Tuning a helical minibinder against a DUF306 protein

The binder in this post covers a stretch of beta strands, and the loops beside them, on a DUF306 domain-containing protein from Actinomycetes. The surface mixes charged, polar and hydrophobic side chains, and the binder is a helical miniprotein of 64 residues.

The target sequence: MLIVRYEVSDGRSGEDVVLVDQKWSFGRVGGDEAPTVETDDRRVSRGALVIRDSGPGPVVFRGQRGEQARVGLVSDDGSTEWLAEGKAGNLTATARRVTFDLQDENVLSLEVEFADRGSVVERQQAAQPHLTLVPDPDDTTEQP

The starting binder: SASERARERVLEFAFRALMTIMGPENRGEVERIMEGARQMSNAELERFMRAVQPGLRAVRRAAR

Backbone model:
């Protein structure tokens, strides 16, 4: 499970939980799927930004079209991974802030928190079958 | 522990979500629901959150 905190440039803000195998998305209305947070800003693509908590681990995906868009995955040390159109970045404990700027305007800001780190480890092990010899559905193991 | 803190954050979110969905006049019922949720396994709590999220997202959309 992830906790997503978000702020949209139109003044909307909120918090949401992203469950295992679930998507959280931001985009323009009128696509095949309704986004989790929608906008009527026509500069924003349908499926502009997607967070998924599935597969080997949680990712942020840039669907936003255009060279004047900037989607950055910001690490705690201030470094930024800039996502190209159609590419994803890995969400980690130290790379969990996302910025979406369009024409030098911040359109969306996100911060992600990992609410169940044991579940992430279990999913990573399941995605690598040779590591799932000892399944543990109840995660009681913690890292200090 | 970090697992206990993460679980508490999910339960706190669930409480706020139910308060948003049901309204402050139903706080007593929300508190009773949350007493049950605190006894859930992590798997049960995940299923509980799958039941709660659609209502929360619907109320947030309607408030725009």
């Amino acid at each position: 499970m992830l906790i997503v905190r978000y702020e949209v440039s139109d003044g909307r803000s909120g918090e949401d939980v992203v469950l295992v195998d679930q998507k959280w998305s931001f985009g323009r209305v009128g696509g095949d799927e309704a986004p989790t947070v929608e906008t009527d800003d026509r500069r924003v693509s349908r499926g502009a930004l997607v967070i998924r908590d599935s597969g080997p681990g949680p990712v942020v995906f840039r669907g936003q079209r255009g060279e004047q868009a900037r989607v950055g995955l910001v690490s705690d040390d201030g470094s930024t991974e800039w996502l190209a159109e159609g590419k994803a970045g890995n969400l980690t404990a130290t790379a969990r802030r996302v910025t979406f700027d369009l024409q030098d305007e911040n359109v969306l800001s996100l911060e992600v928190e990992f609410a169940d780190r044991g579940s992430v480890v279990e999913r990573q092990q399941a995605a690598q079958p040779h590591l799932t010899l000892v399944p543990d559905p109840d995660d009681t193991t913690e890292q200090p | 522990s970090a697992s206990e803190r993460a679980r508490e954050r999910v339960l706190e979110f669930a409480f706020r979500a139910l308060m948003t969905i049901m309204g402050p006049e139903n706080r007593g019922e929300v508190e009773r629901i949350m007493e049950g949720a605190r006894q859930m396994s992590n798997a049960e709590l995940e299923r509980f959150m799958r039941a709660v999220q659609p209502g929360l997202r619907a109320v947030r959309r309607a408030a725009r």

Every structure here is computed, and every gain, loss or tie in binding is a computational estimate rather than a measurement. Each round makes one mutation in the template, meaning the best design so far.

Round 1 tries F13→W in the binder's first helix. The starting design has no reliable placement on the target, so F13 has no contacts to describe. The F13→W variant is predicted to bind about equally well, and the template stays. Its placement is just as uncertain, which suggests that a bigger ring here cannot settle the binder on its own.

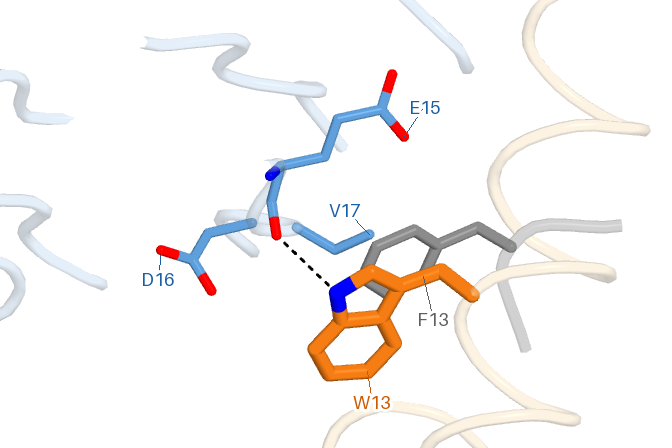
F13→W near target E15, D16 and V17, with the old side chain in gray, the new one in orange and target residues in blue. Each close-up shows one of several predicted models, with close polar atoms joined by dashes; a bond that most other predictions lack is treated as absent in the text.

Round 2 makes A2→F in the loop at the binder's N-terminus, again with no dependable contacts for the old residue. The mutation is expected to leave the binder holding the target far more tightly, and the variant becomes the template. The complex now has a defined arrangement, with F2 resting against target L19. The phenyl ring probably provides a hydrophobic anchor that alanine's methyl is too small to supply.

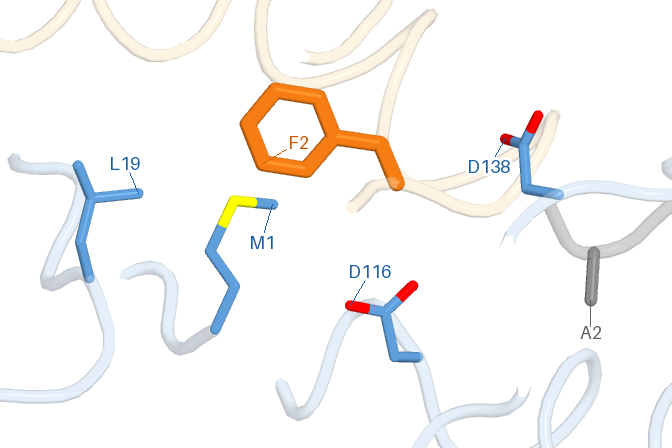
A2→F with target M1, L19, D116 and D138, the old binder laid onto the new pose.

Round 3 tests A6→N in helix 1, where the alanine sits against target A115. The predicted affinity shows a steep decline from the template. N6 touches target I3 and A115, but the binder shifts: its F2 leaves target L19 for A115 and D116, its R16 loses a salt bridge to target E15, and its R57 comes off target T36. The cost likely lies in this rearrangement, which a new contact between binder E46 and target M1 does not repay.

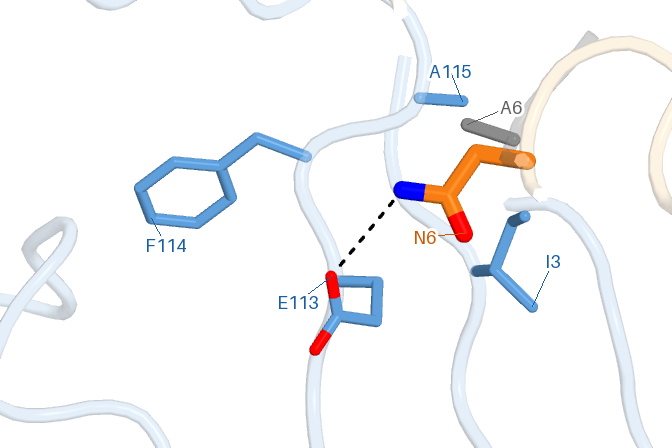
A6→N with target I3, E113, F114 and A115, the old binder laid onto the new pose.

For round 4, consider R57→K in helix 3, where the arginine lies against target T36. It greatly worsens modelled binding. Lysine finds no lasting contact and the binder moves, picking up contacts with target I3, V17 and L19 while its F2, R61 and R64 lose their links to target L19, E38 and R12, respectively. Since the charge is unchanged, arginine's reach and flat guanidinium group seem to be what counts.

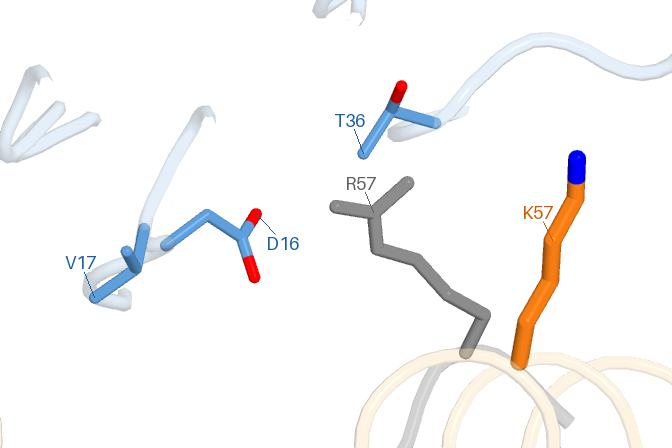
R57→K beside target D16, V17 and T36.

Round 5 returns to the alanine next to target A115 with A6→E. Relative to the template, this makes a better predicted binder, and it is carried forward with F2. E6 lies against target M1, while salt bridges from binder R5 to target E113 and binder R9 to target E15 disappear. Glutamate's longer chain may reach M1 without the displacement seen with asparagine, though the contacts explain the gain only in part.

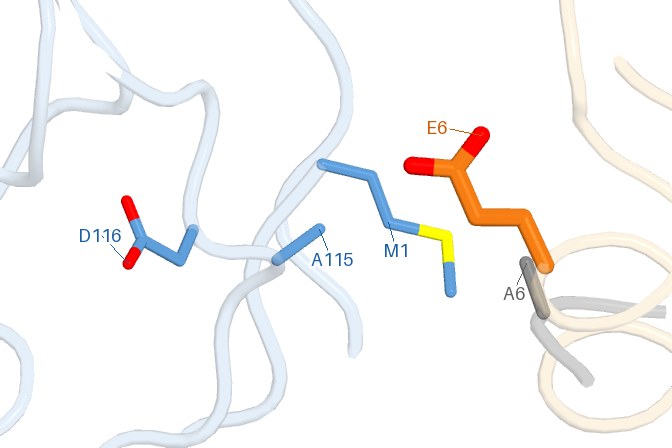
A6→E beside target M1, A115 and D116.

Round 6 makes R9→N in helix 1. The arginine leans on target I3 and forms a salt bridge with target E113. Of the two designs, the better binder is predicted to be the template. N9 keeps the I3 contact, but a short, neutral amide cannot form the salt bridge, which probably accounts for the drop.

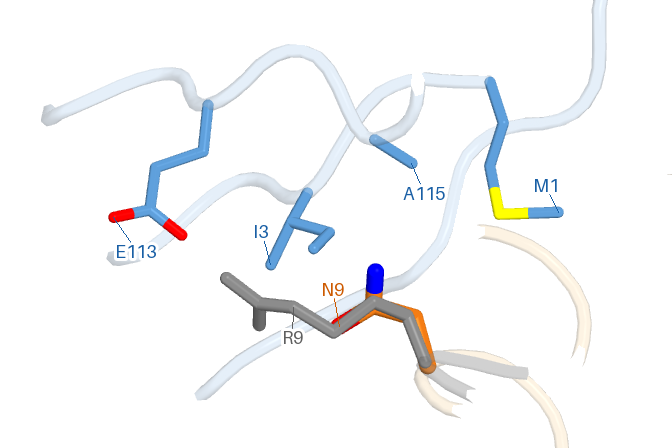
R9→N among target M1, I3, E113 and A115.

Round 7 tries R60→H in helix 3. This arginine rests on target Y6, hydrogen bonds to it and to the backbone of target E15, and pairs with the charge of target D16. The R60→H variant is computed to bind far worse. Histidine holds none of these partners, and a new contact between binder F13 and target E15 does not compensate. Shorter and mostly uncharged, histidine apparently cannot stand in for a side chain that serves several neighbors at once.

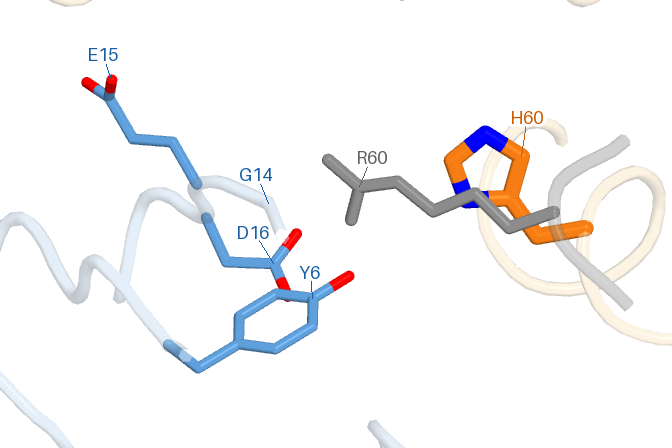
R60→H with target Y6, G14, E15 and D16.

Round 8 moves one residue along to R61→Q, replacing an arginine that lies against target E38. The mutation is expected to loosen binding, so it is set aside. Q61 does hydrogen bond to E38. Losing a positive charge beside an acid is a tempting explanation, but the contacts alone do not establish it.

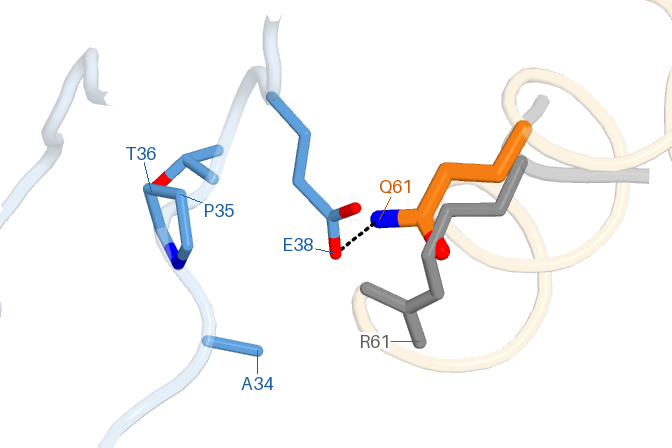
R61→Q near target A34, P35, T36 and E38.

Round 9 tests F13→D, at a ring that in the current template covers target D16 and V17. Predicted affinity falls far below the template's, and the variant can no longer be placed reliably. Aspartate removes the hydrophobic surface and would bring a negative charge close to target E15 and D16, and both effects plausibly hurt.

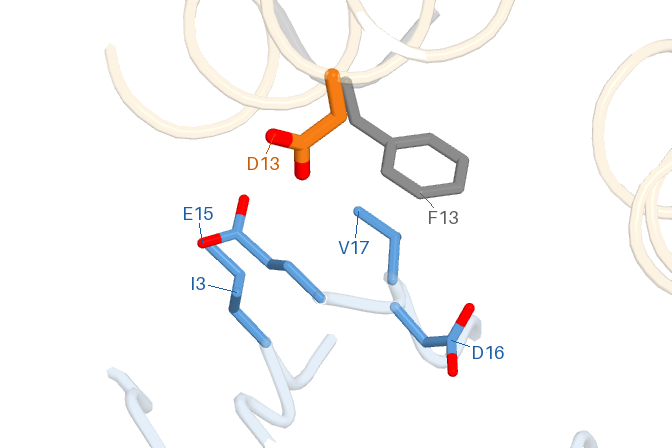
F13→D with target I3, E15, D16 and V17, the variant laid onto the earlier design's pose.

For round 10, take F13→W again, now in a template carrying F2 and E6, with the old ring against target D16 and V17. It improves modelled binding and joins the template. W13 keeps both contacts, extends over target E15 and hydrogen bonds to its backbone, something an indole NH can do and phenylalanine's ring cannot. The same mutation was neutral in round 1, so it seems to pay only once the binder is seated.

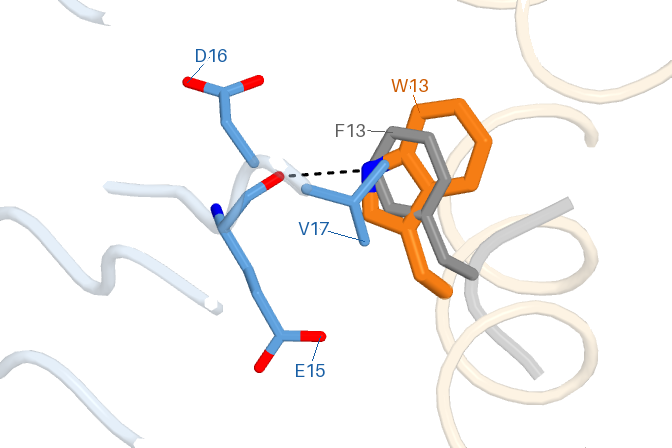
F13→W beside target E15, D16 and V17.

Round 11 makes R50→S in helix 3, where the arginine forms a salt bridge with target D21. Compared with the template, the result is a much poorer binder by prediction. Serine makes no stable contact with the target, although binder S3 gains a hydrogen bond to target D116. The lost charge pair probably helps fasten this end of helix 3.

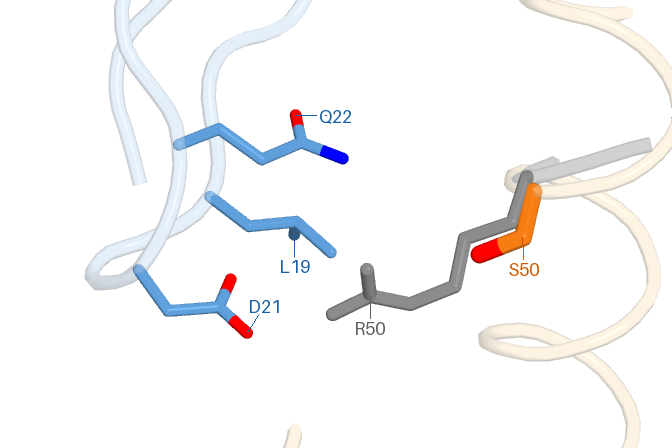
R50→S near target L19, D21 and Q22.

Round 12 tries W13→Y, at the tryptophan that spans target E15, D16 and V17 and bonds to the E15 backbone. Between template and variant, the prediction favors the template. Y13 touches only D16 and V17, as phenylalanine did. Tyrosine can donate a hydrogen bond too, but its hydroxyl is presumably badly positioned for that backbone.

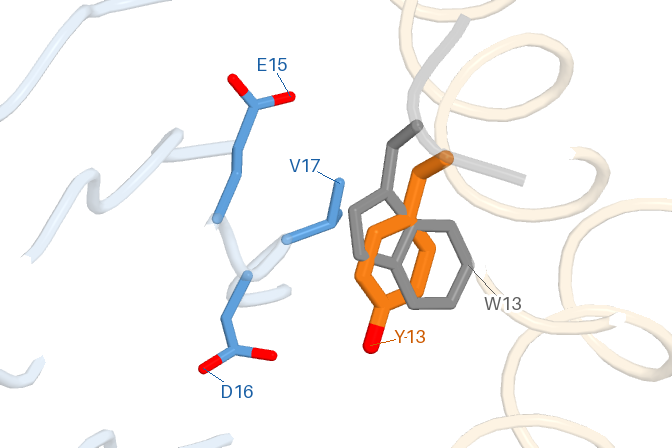
W13→Y with target E15, D16 and V17.

Round 13 reverses a charge with R61→E. In this template the arginine both touches target E38 and forms a salt bridge with it. Computed affinity shows no real departure from the template, which keeps its arginine. E61 sits near the like charge of E38, which ought to be unfavorable, so the contacts do not explain the tie. Glutamine did worse on an earlier template, and no simple charge rule fits both results.

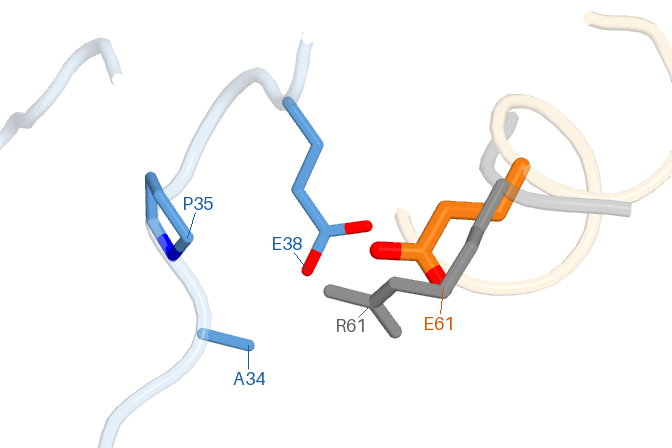
R61→E near target A34, P35 and E38.

For round 14, consider the opposite reversal, E46→R, at a helix 3 glutamate that rests on target L19. It weakens predicted binding and is dropped. R46 only grazes L19. Looser packing may be responsible, as may an extra positive charge one turn from the binder's own R50.

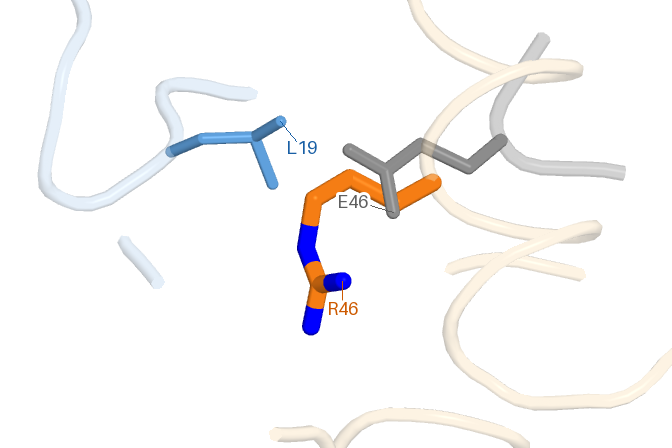
E46→R beside target L19.

Round 15 makes M49→V in helix 3, where methionine nestles against target V17 and L19. Set against the template, the variant is a better binder in the model, and it takes over. V49 touches the same two residues. Elsewhere, binder F2 reaches target M1, binder S3 hydrogen bonds to target D116 and binder R9 settles against target E113, while binder E46 leaves L19. The compact valine may let the helices sit more snugly while keeping the spot hydrophobic.

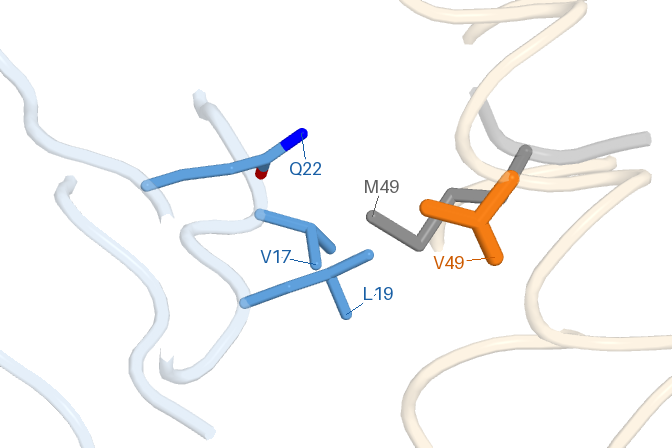
M49→V with target V17, L19 and Q22.

Round 16 tests R16→G in helix 1, where the arginine has a salt bridge to target E15. Neither design is predicted to be the better binder, so the template stands. Glycine has no persistent contact with the target. The bridge apparently adds little, perhaps because binder R9 and W13 also engage E15.

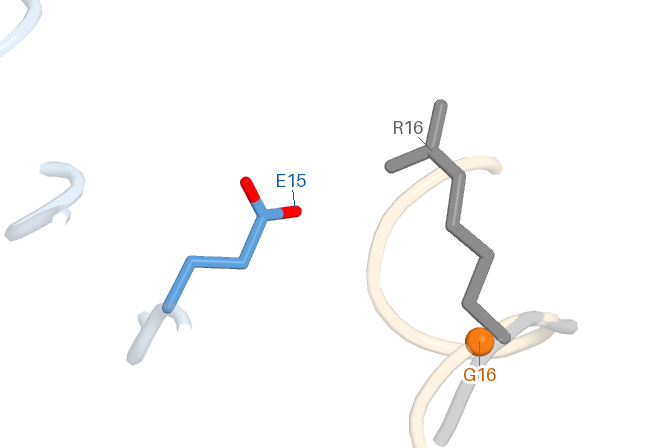
R16→G beside target E15.

The best design overall comes from round 15. It carries A2→F, A6→E, F13→W and M49→V, has a confidently modelled interface, and is predicted to bind far better than the start.

Its sequence: SFSERERERVLEWAFRALMTIMGPENRGEVERIMEGARQMSNAELERFVRAVQPGLRAVRRAAR

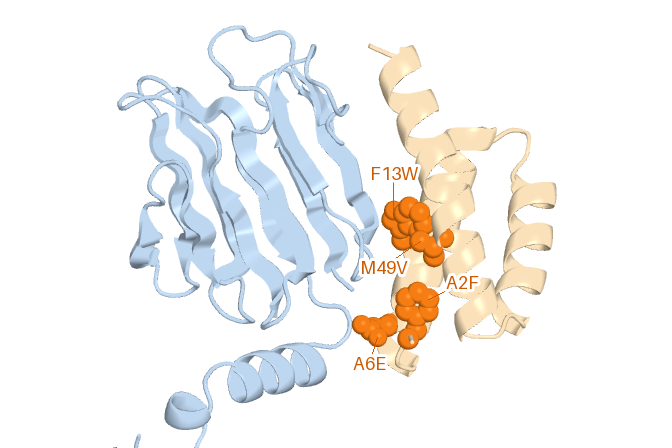
The whole final complex, with the target in pale blue, the binder in pale orange and the side chains that differ from the start as orange spheres.

So what does this target want? The predictions favor hydrophobic cover for target M1, V17 and L19, with phenylalanine at binder position 2 and a compact valine at 49. At binder position 13 they favor tryptophan, which lies across the target strand and bonds to its backbone at E15. Phenylalanine and tyrosine do less well there, and aspartate does far worse. At binder position 6, glutamate is preferred to alanine, and asparagine is best avoided.

Around that center, the predictions favor arginines on the binder: R9 for target E113, R50 for target D21, R57 for target T36, and R60 for target Y6, the E15 backbone and D16. The shorter replacements tried are all costly, especially at 50, 57 and 60, and even lysine falls short at 57. Arginine is not welcome everywhere, since binder position 46 does better with glutamate. Nor does every salt bridge carry weight: binder position 16 tolerates glycine, and 61 tolerates glutamate, though glutamine there lowers predicted binding.